The target was a nitroreductase from Luteipulveratus.

Target sequence: MWQKANPRNITMAQWLPYFFVVLETTGRRTGEARQVPVARGPIEGDVAWLISVHGSHANYAHNIADDPRVRLRVGRNWRAGSARLEPMDPKILAMFSPFAKFGMRMTEHDPQLVRIDLDPR

Starting minibinder sequence: MTRKERLLQAVRGLRERLRRSGAASPKTLRAFTRLIEFIEETPPEEVTPEFVADITFIIIFFLMFN

Every structure and binding outcome described here was predicted by computation, and none was measured.

## Round 1: Phe51→Val + Phe57→Leu

Upon Phe51→Val + Phe57→Leu, the complex was predicted to form less readily than with the parent, meaning the best design so far, here the starting one. In the binder's third helix, Phe51 had rested against target Pro98, and Phe57 against target Trp15 and Phe19. The variant could not be placed on the target with confidence. Smaller aliphatic side chains probably covered these surfaces less well, though the effects of the two changes could not be separated. Neither was kept.

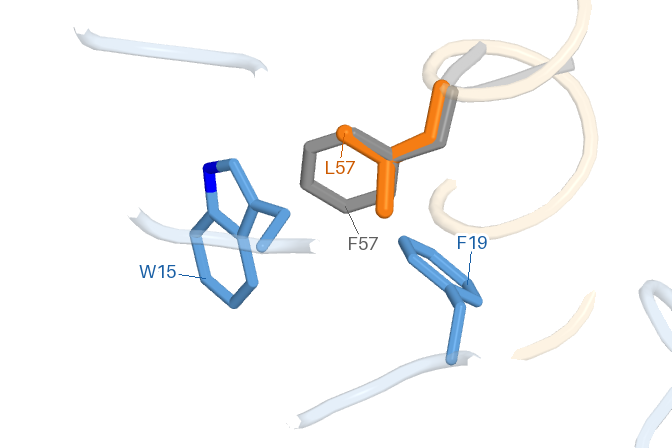
Phe57→Leu near target Trp15 and Phe19, with the variant laid onto the parent's pose, the old side chain in gray, the new in orange and target residues in blue. Dashes in these pictures mark polar contacts in a single prediction; the text follows the consensus of the predictions, so the two can differ.

## Round 2: Glu40→Ser

Carrying Glu40→Ser, the modelled complex appeared less stable than the parent's, and the change was dropped. Glu40, in the binder's second helix, had made no lasting contact with the target, yet the variant had no reliable pose. The contacts did not explain this result, although serine's lower tendency to form helices may have contributed.

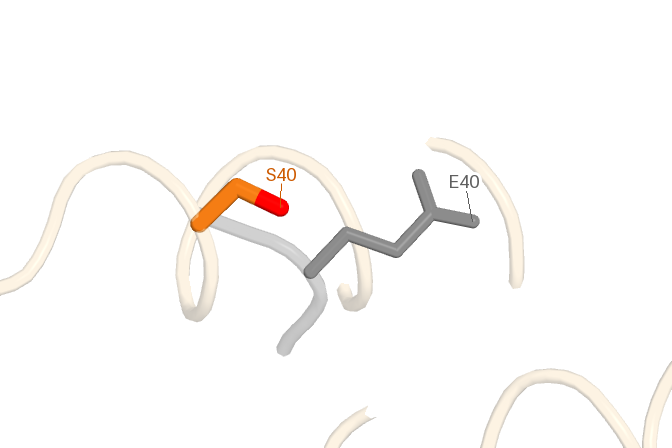
Glu40→Ser, with no target residue near enough to be drawn.

## Round 3: Ala53→Phe

Ala53→Phe brought a large predicted improvement in binding. The alanine, in the third helix, had not steadily engaged the target, whereas the phenylalanine lay against target Trp15, Tyr18 and Phe19. Binder Phe57 also gained a contact with target Phe99. The new ring probably buried an aromatic patch of helix that a methyl group was too short to reach. This variant became the parent.

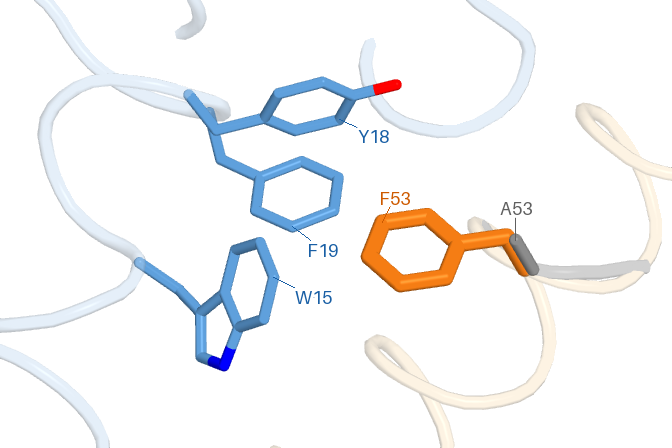
Ala53→Phe beside target Trp15, Tyr18 and Phe19.

## Round 4: Phe53→Leu

Phe53→Leu rendered the binder less potent in predicted binding. Leucine held none of the ring's contacts with target Trp15, Tyr18 and Phe19. The binder also shifted, and its Asp54 and Phe57 ceased to pack against target Phe99. Hydrophobicity alone therefore seemed insufficient at this position, where the reach and flat face of a ring may have helped to seat the whole helix. Phe53 stayed.

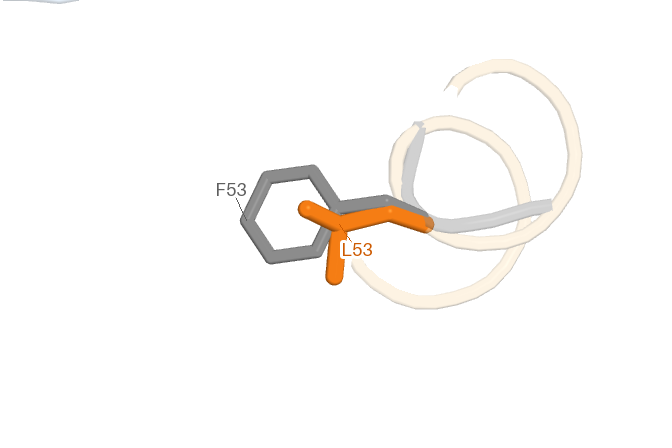
Phe53→Leu, with the parent laid onto the new pose and no target residue close enough to be drawn.

## Round 5: Phe53→Asp

Predicted binding by the Phe53→Asp variant trailed far behind that of the parent, and no dependable pose emerged. A short, charged side chain had replaced the ring that met target Trp15, Tyr18 and Phe19. Carboxylates are costly to strip of water, and this aromatic patch presumably offered little in return. The change was discarded.

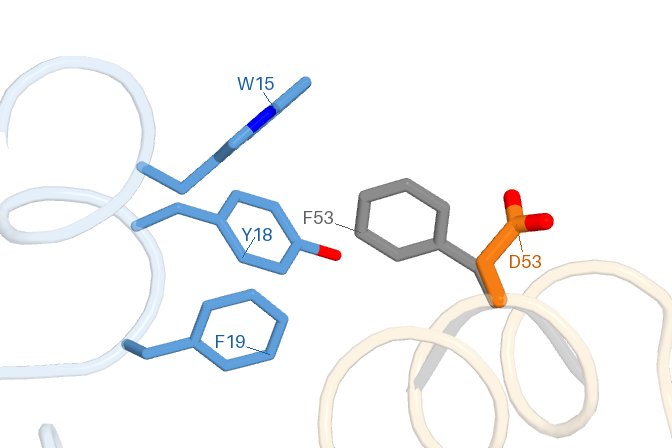
Phe53→Asp, with the variant laid onto the parent's pose beside target Trp15, Tyr18 and Phe19.

## Round 6: Leu35→Met

Upon Leu35→Met, the complex was predicted to form far less readily, so leucine was retained. From the second helix, Leu35 had pressed against target Phe102, while the methionine variant found no convincing position on the target. Both residues are nonpolar and similar in size, which suggested that the branched shape of leucine fitted here better than a longer, more flexible chain.

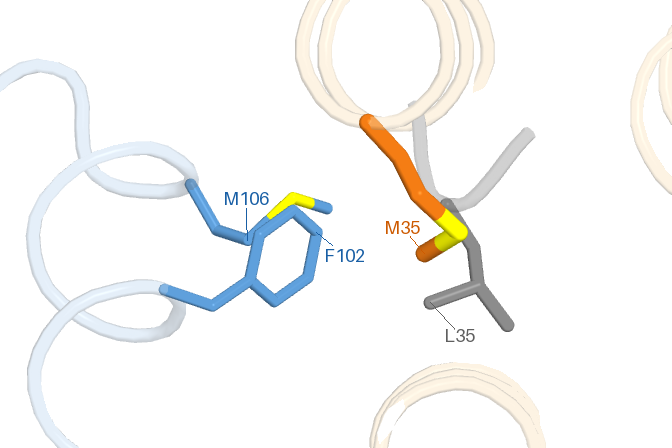
Leu35→Met near target Phe102 and Met106.

## Round 7: Met64→Asp

Carrying Met64→Asp, the computed complex appeared less stable than the parent's. Met64, near the end of the third helix, had lain against target Met12. Aspartate preserved that contact and added packing and a salt bridge with target Arg8, while binder Phe61 picked up a contact with target Met12. These gains did not account for the outcome. Possibly the ion pair failed to repay the cost of holding a charge beside a nonpolar surface. Met64 remained.

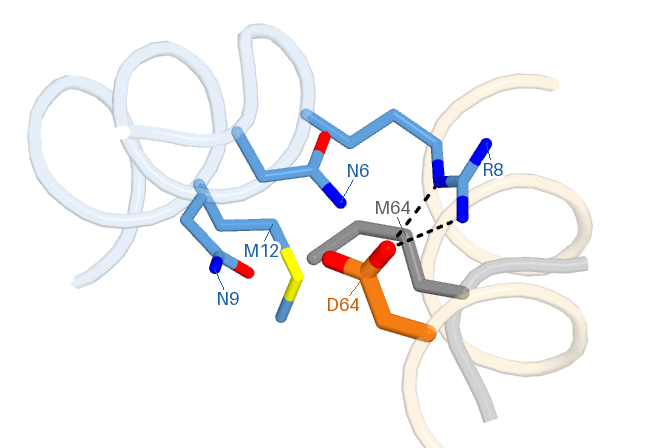
Met64→Asp among target Asn6, Arg8, Asn9 and Met12.

## Round 8: Asp54→Leu + Phe57→Lys

Asp54→Leu + Phe57→Lys caused a large predicted impairment and was set aside. In the parent, Asp54 had touched target Phe19, Pro98 and Phe99 and formed a hydrogen bond to the backbone of Phe99. One helical turn away, binder Phe57 had met target Trp15, Phe19 and Phe99. The variant gave no trustworthy pose. A leucine side chain cannot form hydrogen bonds, and lysine would bring a charge among aromatic rings, so either change, or both, could have been responsible.

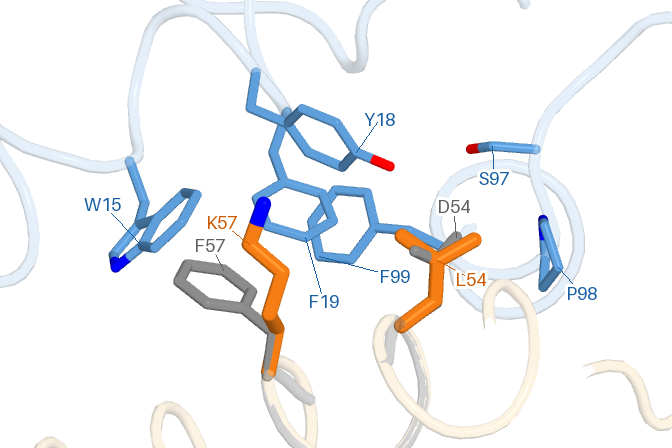
Asp54→Leu + Phe57→Lys, with the variant laid onto the parent's pose near target Trp15, Tyr18, Phe19, Ser97, Pro98 and Phe99.

## Round 9: Phe53→Tyr + Met64→Arg

Phe53→Tyr + Met64→Arg rendered the binder far less potent in modelled binding and left its placement uncertain. Phe53 had occupied the patch formed by target Trp15, Tyr18 and Phe19, and Met64 had adjoined target Met12. The tyrosine hydroxyl may have lacked room or a polar partner, and the arginine may have been repelled by target Arg8. Neither change was tested alone, and neither was carried forward.

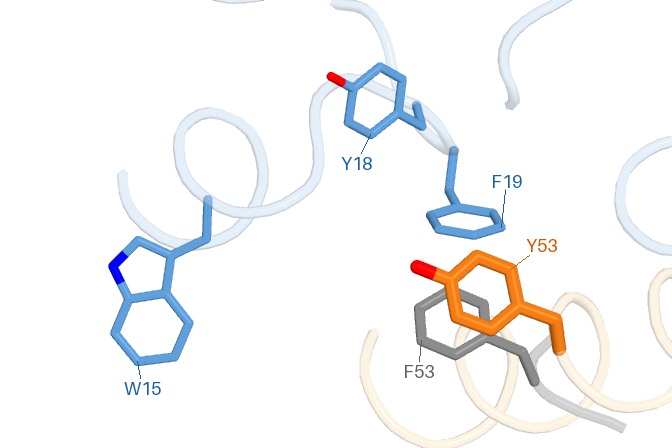
Phe53→Tyr beside target Trp15, Tyr18 and Phe19.

## Round 10: Ile58→Met + Phe62→Trp

Computed binding by the Ile58→Met + Phe62→Trp variant fell far short of the parent's. Both original residues had reached from the third helix to target Phe102, with Ile58 also touching target Phe99. The variant had no well-defined binding mode, although both replacements were hydrophobic. As in round 6, the fit around target Phe102 seemed sensitive to shape, but the loss could not be assigned to one change. The parent was retained.

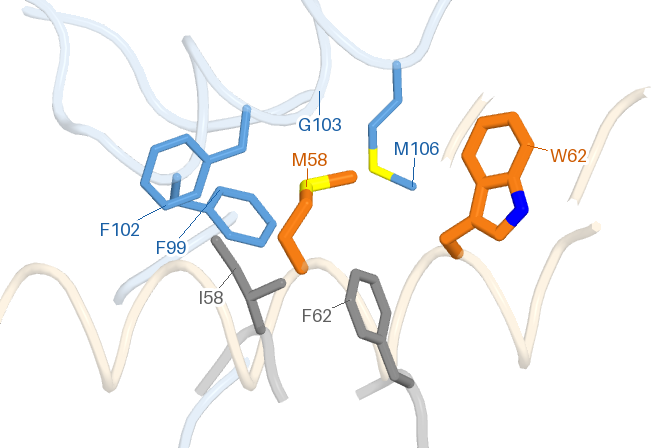
Ile58→Met + Phe62→Trp near target Phe99, Phe102, Gly103 and Met106.

## Round 11: Ala31→Arg + Phe51→Tyr

Upon Ala31→Arg + Phe51→Tyr, the complex was predicted to form more readily, and both changes passed into the parent. Ala31, in the second helix, had lacked a consistent target contact, and the longer arginine only grazed target Phe102 and Met106. Tyr51 rested on target Pro98 as the phenylalanine had, preserving the often favorable pairing of an aromatic ring with proline. These small differences did not reveal which change produced the gain.

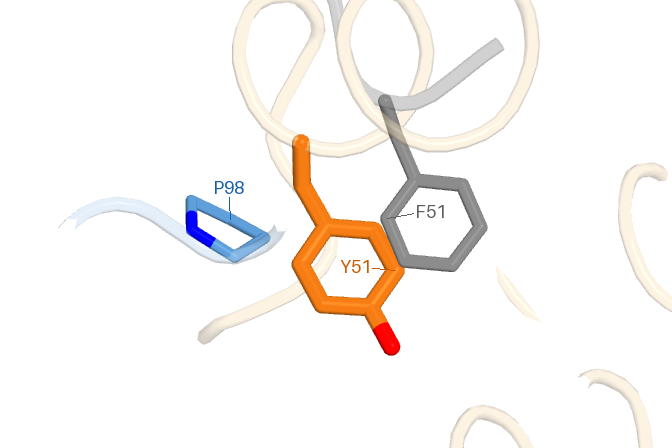
Phe51→Tyr beside target Pro98.

## Round 12: Phe61→Leu

Carrying Phe61→Leu, the modelled complex appeared more stable than the parent's. In the starting design, Phe61 had reached from the third helix to target Met12, Phe19 and Phe99, but in the current parent it no longer held any steady target contact. Leucine settled against target Phe99. The smaller side chain may have fitted more easily into the interface as earlier changes had left it. This variant became the parent.

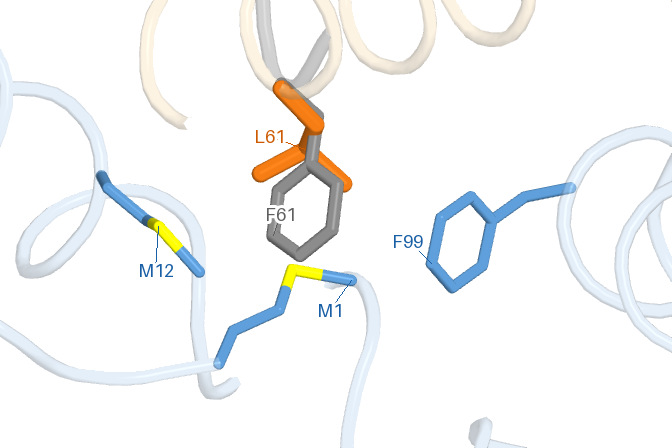
Phe61→Leu, with the parent laid onto the new pose near target Met1, Met12 and Phe99.

## Round 13: Phe57→Ile

Phe57→Ile led to a large impairment in predicted binding and was not kept. The ring had by now spanned target Met12, Trp15, Phe19 and Phe99, linking two stretches far apart in the target's sequence. Isoleucine reached only Phe19 of these, and binder Phe53 lost its contact with target Trp15. A compact, branched side chain apparently could neither fill this central space nor support the neighboring ring.

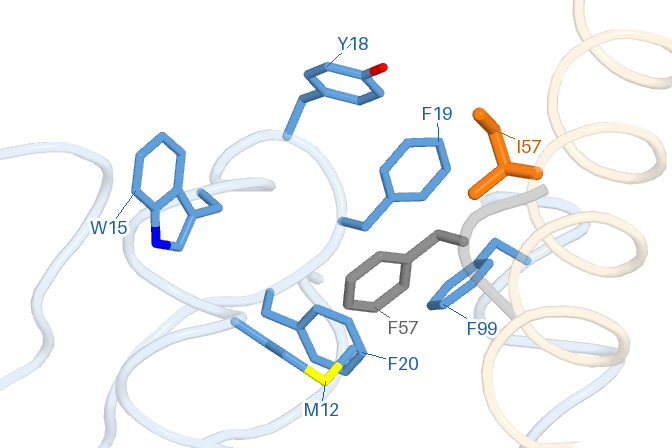
Phe57→Ile among target Met12, Trp15, Tyr18, Phe19, Phe20 and Phe99.

## Round 14: Met64→Ser

Met64→Ser left the binder about as potent as the parent in predicted binding. Serine gave up the packing against target Met12 and merely brushed target Arg8, and binder Phe57 also lost touch with Met12. Those contacts thus seemed to contribute little, which suggested that the setback in round 7 came from introducing aspartate more than from removing methionine. With no clear gain, the parent kept Met64.

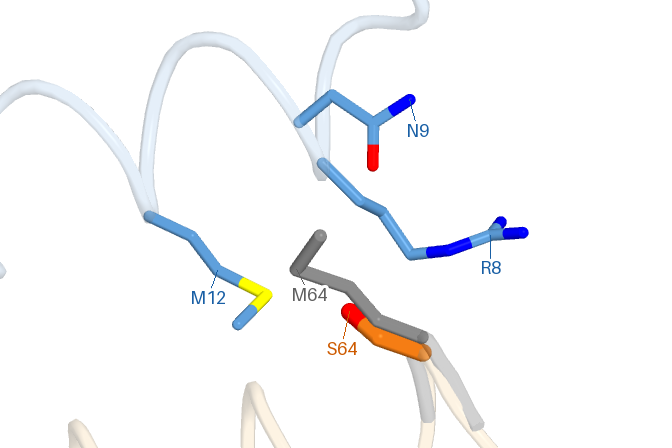
Met64→Ser near target Arg8, Asn9 and Met12.

## Round 15: Phe65→Met

Predicted binding by the Phe65→Met variant resembled that of the parent. Phe65, at the end of the third helix, had touched target Met12 in the starting design, but it had no persistent target contact in the parent, and methionine made none either. Binder Ile60 gained a contact with target Trp15 without evident benefit. The position appeared peripheral, and Phe65 stayed.

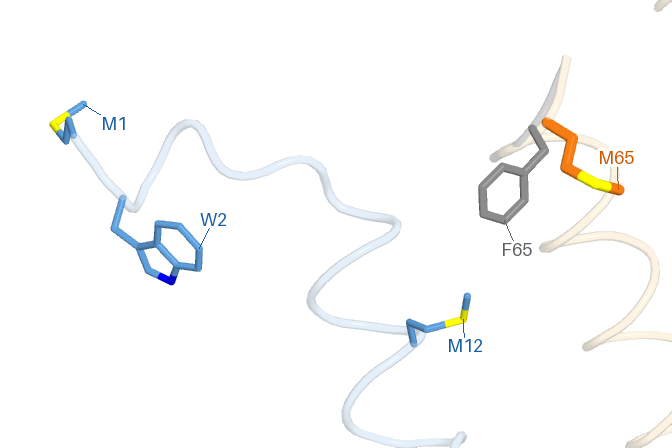
Phe65→Met near target Met1, Trp2 and Met12.

## Round 16: Asp54→Val

Upon Asp54→Val, the complex was expected to form far less readily, and the change was rejected. Aspartate had sat among target Phe19, Pro98 and Phe99, hydrogen-bonded to the Phe99 backbone, whereas the variant could not be positioned reliably. Valine's side chain, like leucine's in round 8, had no means of making that bond. A polar anchor therefore seemed important here despite the nonpolar surroundings, though valine's poor fit to helices may have added to the loss.

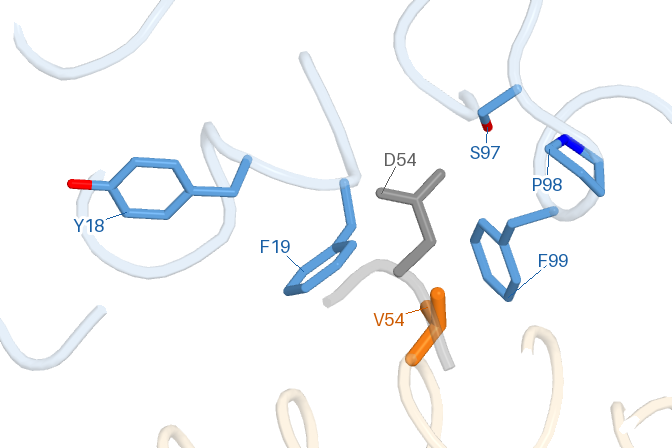
Asp54→Val among target Tyr18, Phe19, Ser97, Pro98 and Phe99.

## Round 17: Tyr51→Met + Phe57→Val

Carrying Tyr51→Met + Phe57→Val, the computed complex appeared far less stable than the parent's and had no credible pose. The changes removed one ring from target Pro98 and another from target Met12, Trp15, Phe19 and Phe99. Given the result with isoleucine in round 13, the still smaller valine was a plausible cause, but a contribution from Met51 could not be excluded. Both rings were retained.

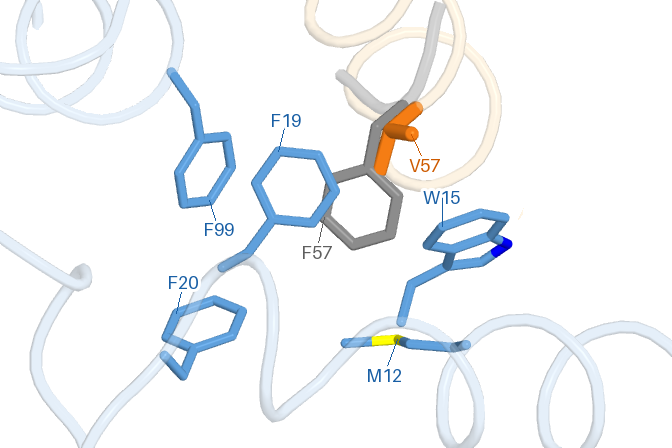
Phe57→Val, with the variant laid onto the parent's pose near target Met12, Trp15, Phe19, Phe20 and Phe99.

## Round 18: Phe57→Trp

Phe57→Trp amounted to a predicted impairment in binding and was not adopted. Tryptophan maintained contact with target Trp15 and Phe19 and reached target Thr11, but lost target Met12 and Phe99. The setback was milder than with isoleucine, consistent with some value in an aromatic face. The larger ring, however, seemed unable to bridge the two parts of the site as phenylalanine had.

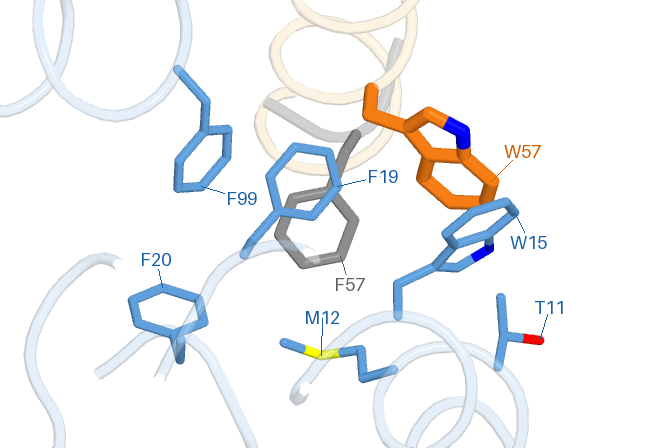
Phe57→Trp among target Thr11, Met12, Trp15, Phe19, Phe20 and Phe99.

## The final design

The best design was the variant from round 12, which carried Ala31→Arg + Phe51→Tyr + Ala53→Phe + Phe61→Leu. Its predicted binding was far better than that of the starting design, and its interface was modelled with confidence.

Final sequence: MTRKERLLQAVRGLRERLRRSGAASPKTLRRFTRLIEFIEETPPEEVTPEYVFDITFIIILFLMFN

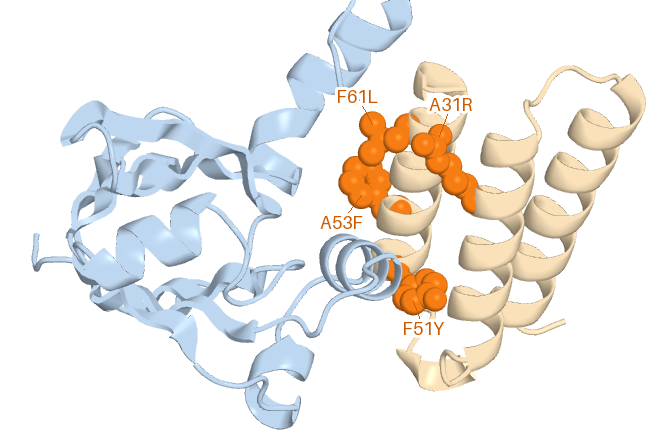
The whole final complex, with the target in pale blue, the binder in pale orange and the side chains that differ from the start as orange spheres.

The predictions favored a binder that covered the target's aromatic helical surface with closely fitted side chains. Phenylalanine was preferred at binder position 53, against target Trp15, Tyr18 and Phe19, and at position 57, bridging target Trp15 and Phe19 to Phe99. Beside them, binder Asp54 supplied a hydrogen bond to the target backbone, and leucine suited position 61 better than phenylalanine. An aromatic ring at position 51 met target Pro98, although this position, like 31, was changed only alongside another.

Around target Phe102, the favored arrangement retained binder Leu35, Ile58 and Phe62, the last two tested only together. Three untested residues of the second helix completed this side: Phe38 lay against target Lys101, Phe102 and Arg105, Glu41 formed a salt bridge with target Arg105, and Arg34 hydrogen-bonded to that residue's backbone while touching target Met106.

The predictions disfavored aliphatic or charged replacements for the binder's rings at 53 and 57, tryptophan at 57, nonpolar residues at 54, methionine at 35 and serine at 40, even though that last position made no steady target contact. The end of the third helix was more forgiving, accepting serine at 64 or methionine at 65, but aspartate at 64 weakened predicted binding despite its added salt bridge.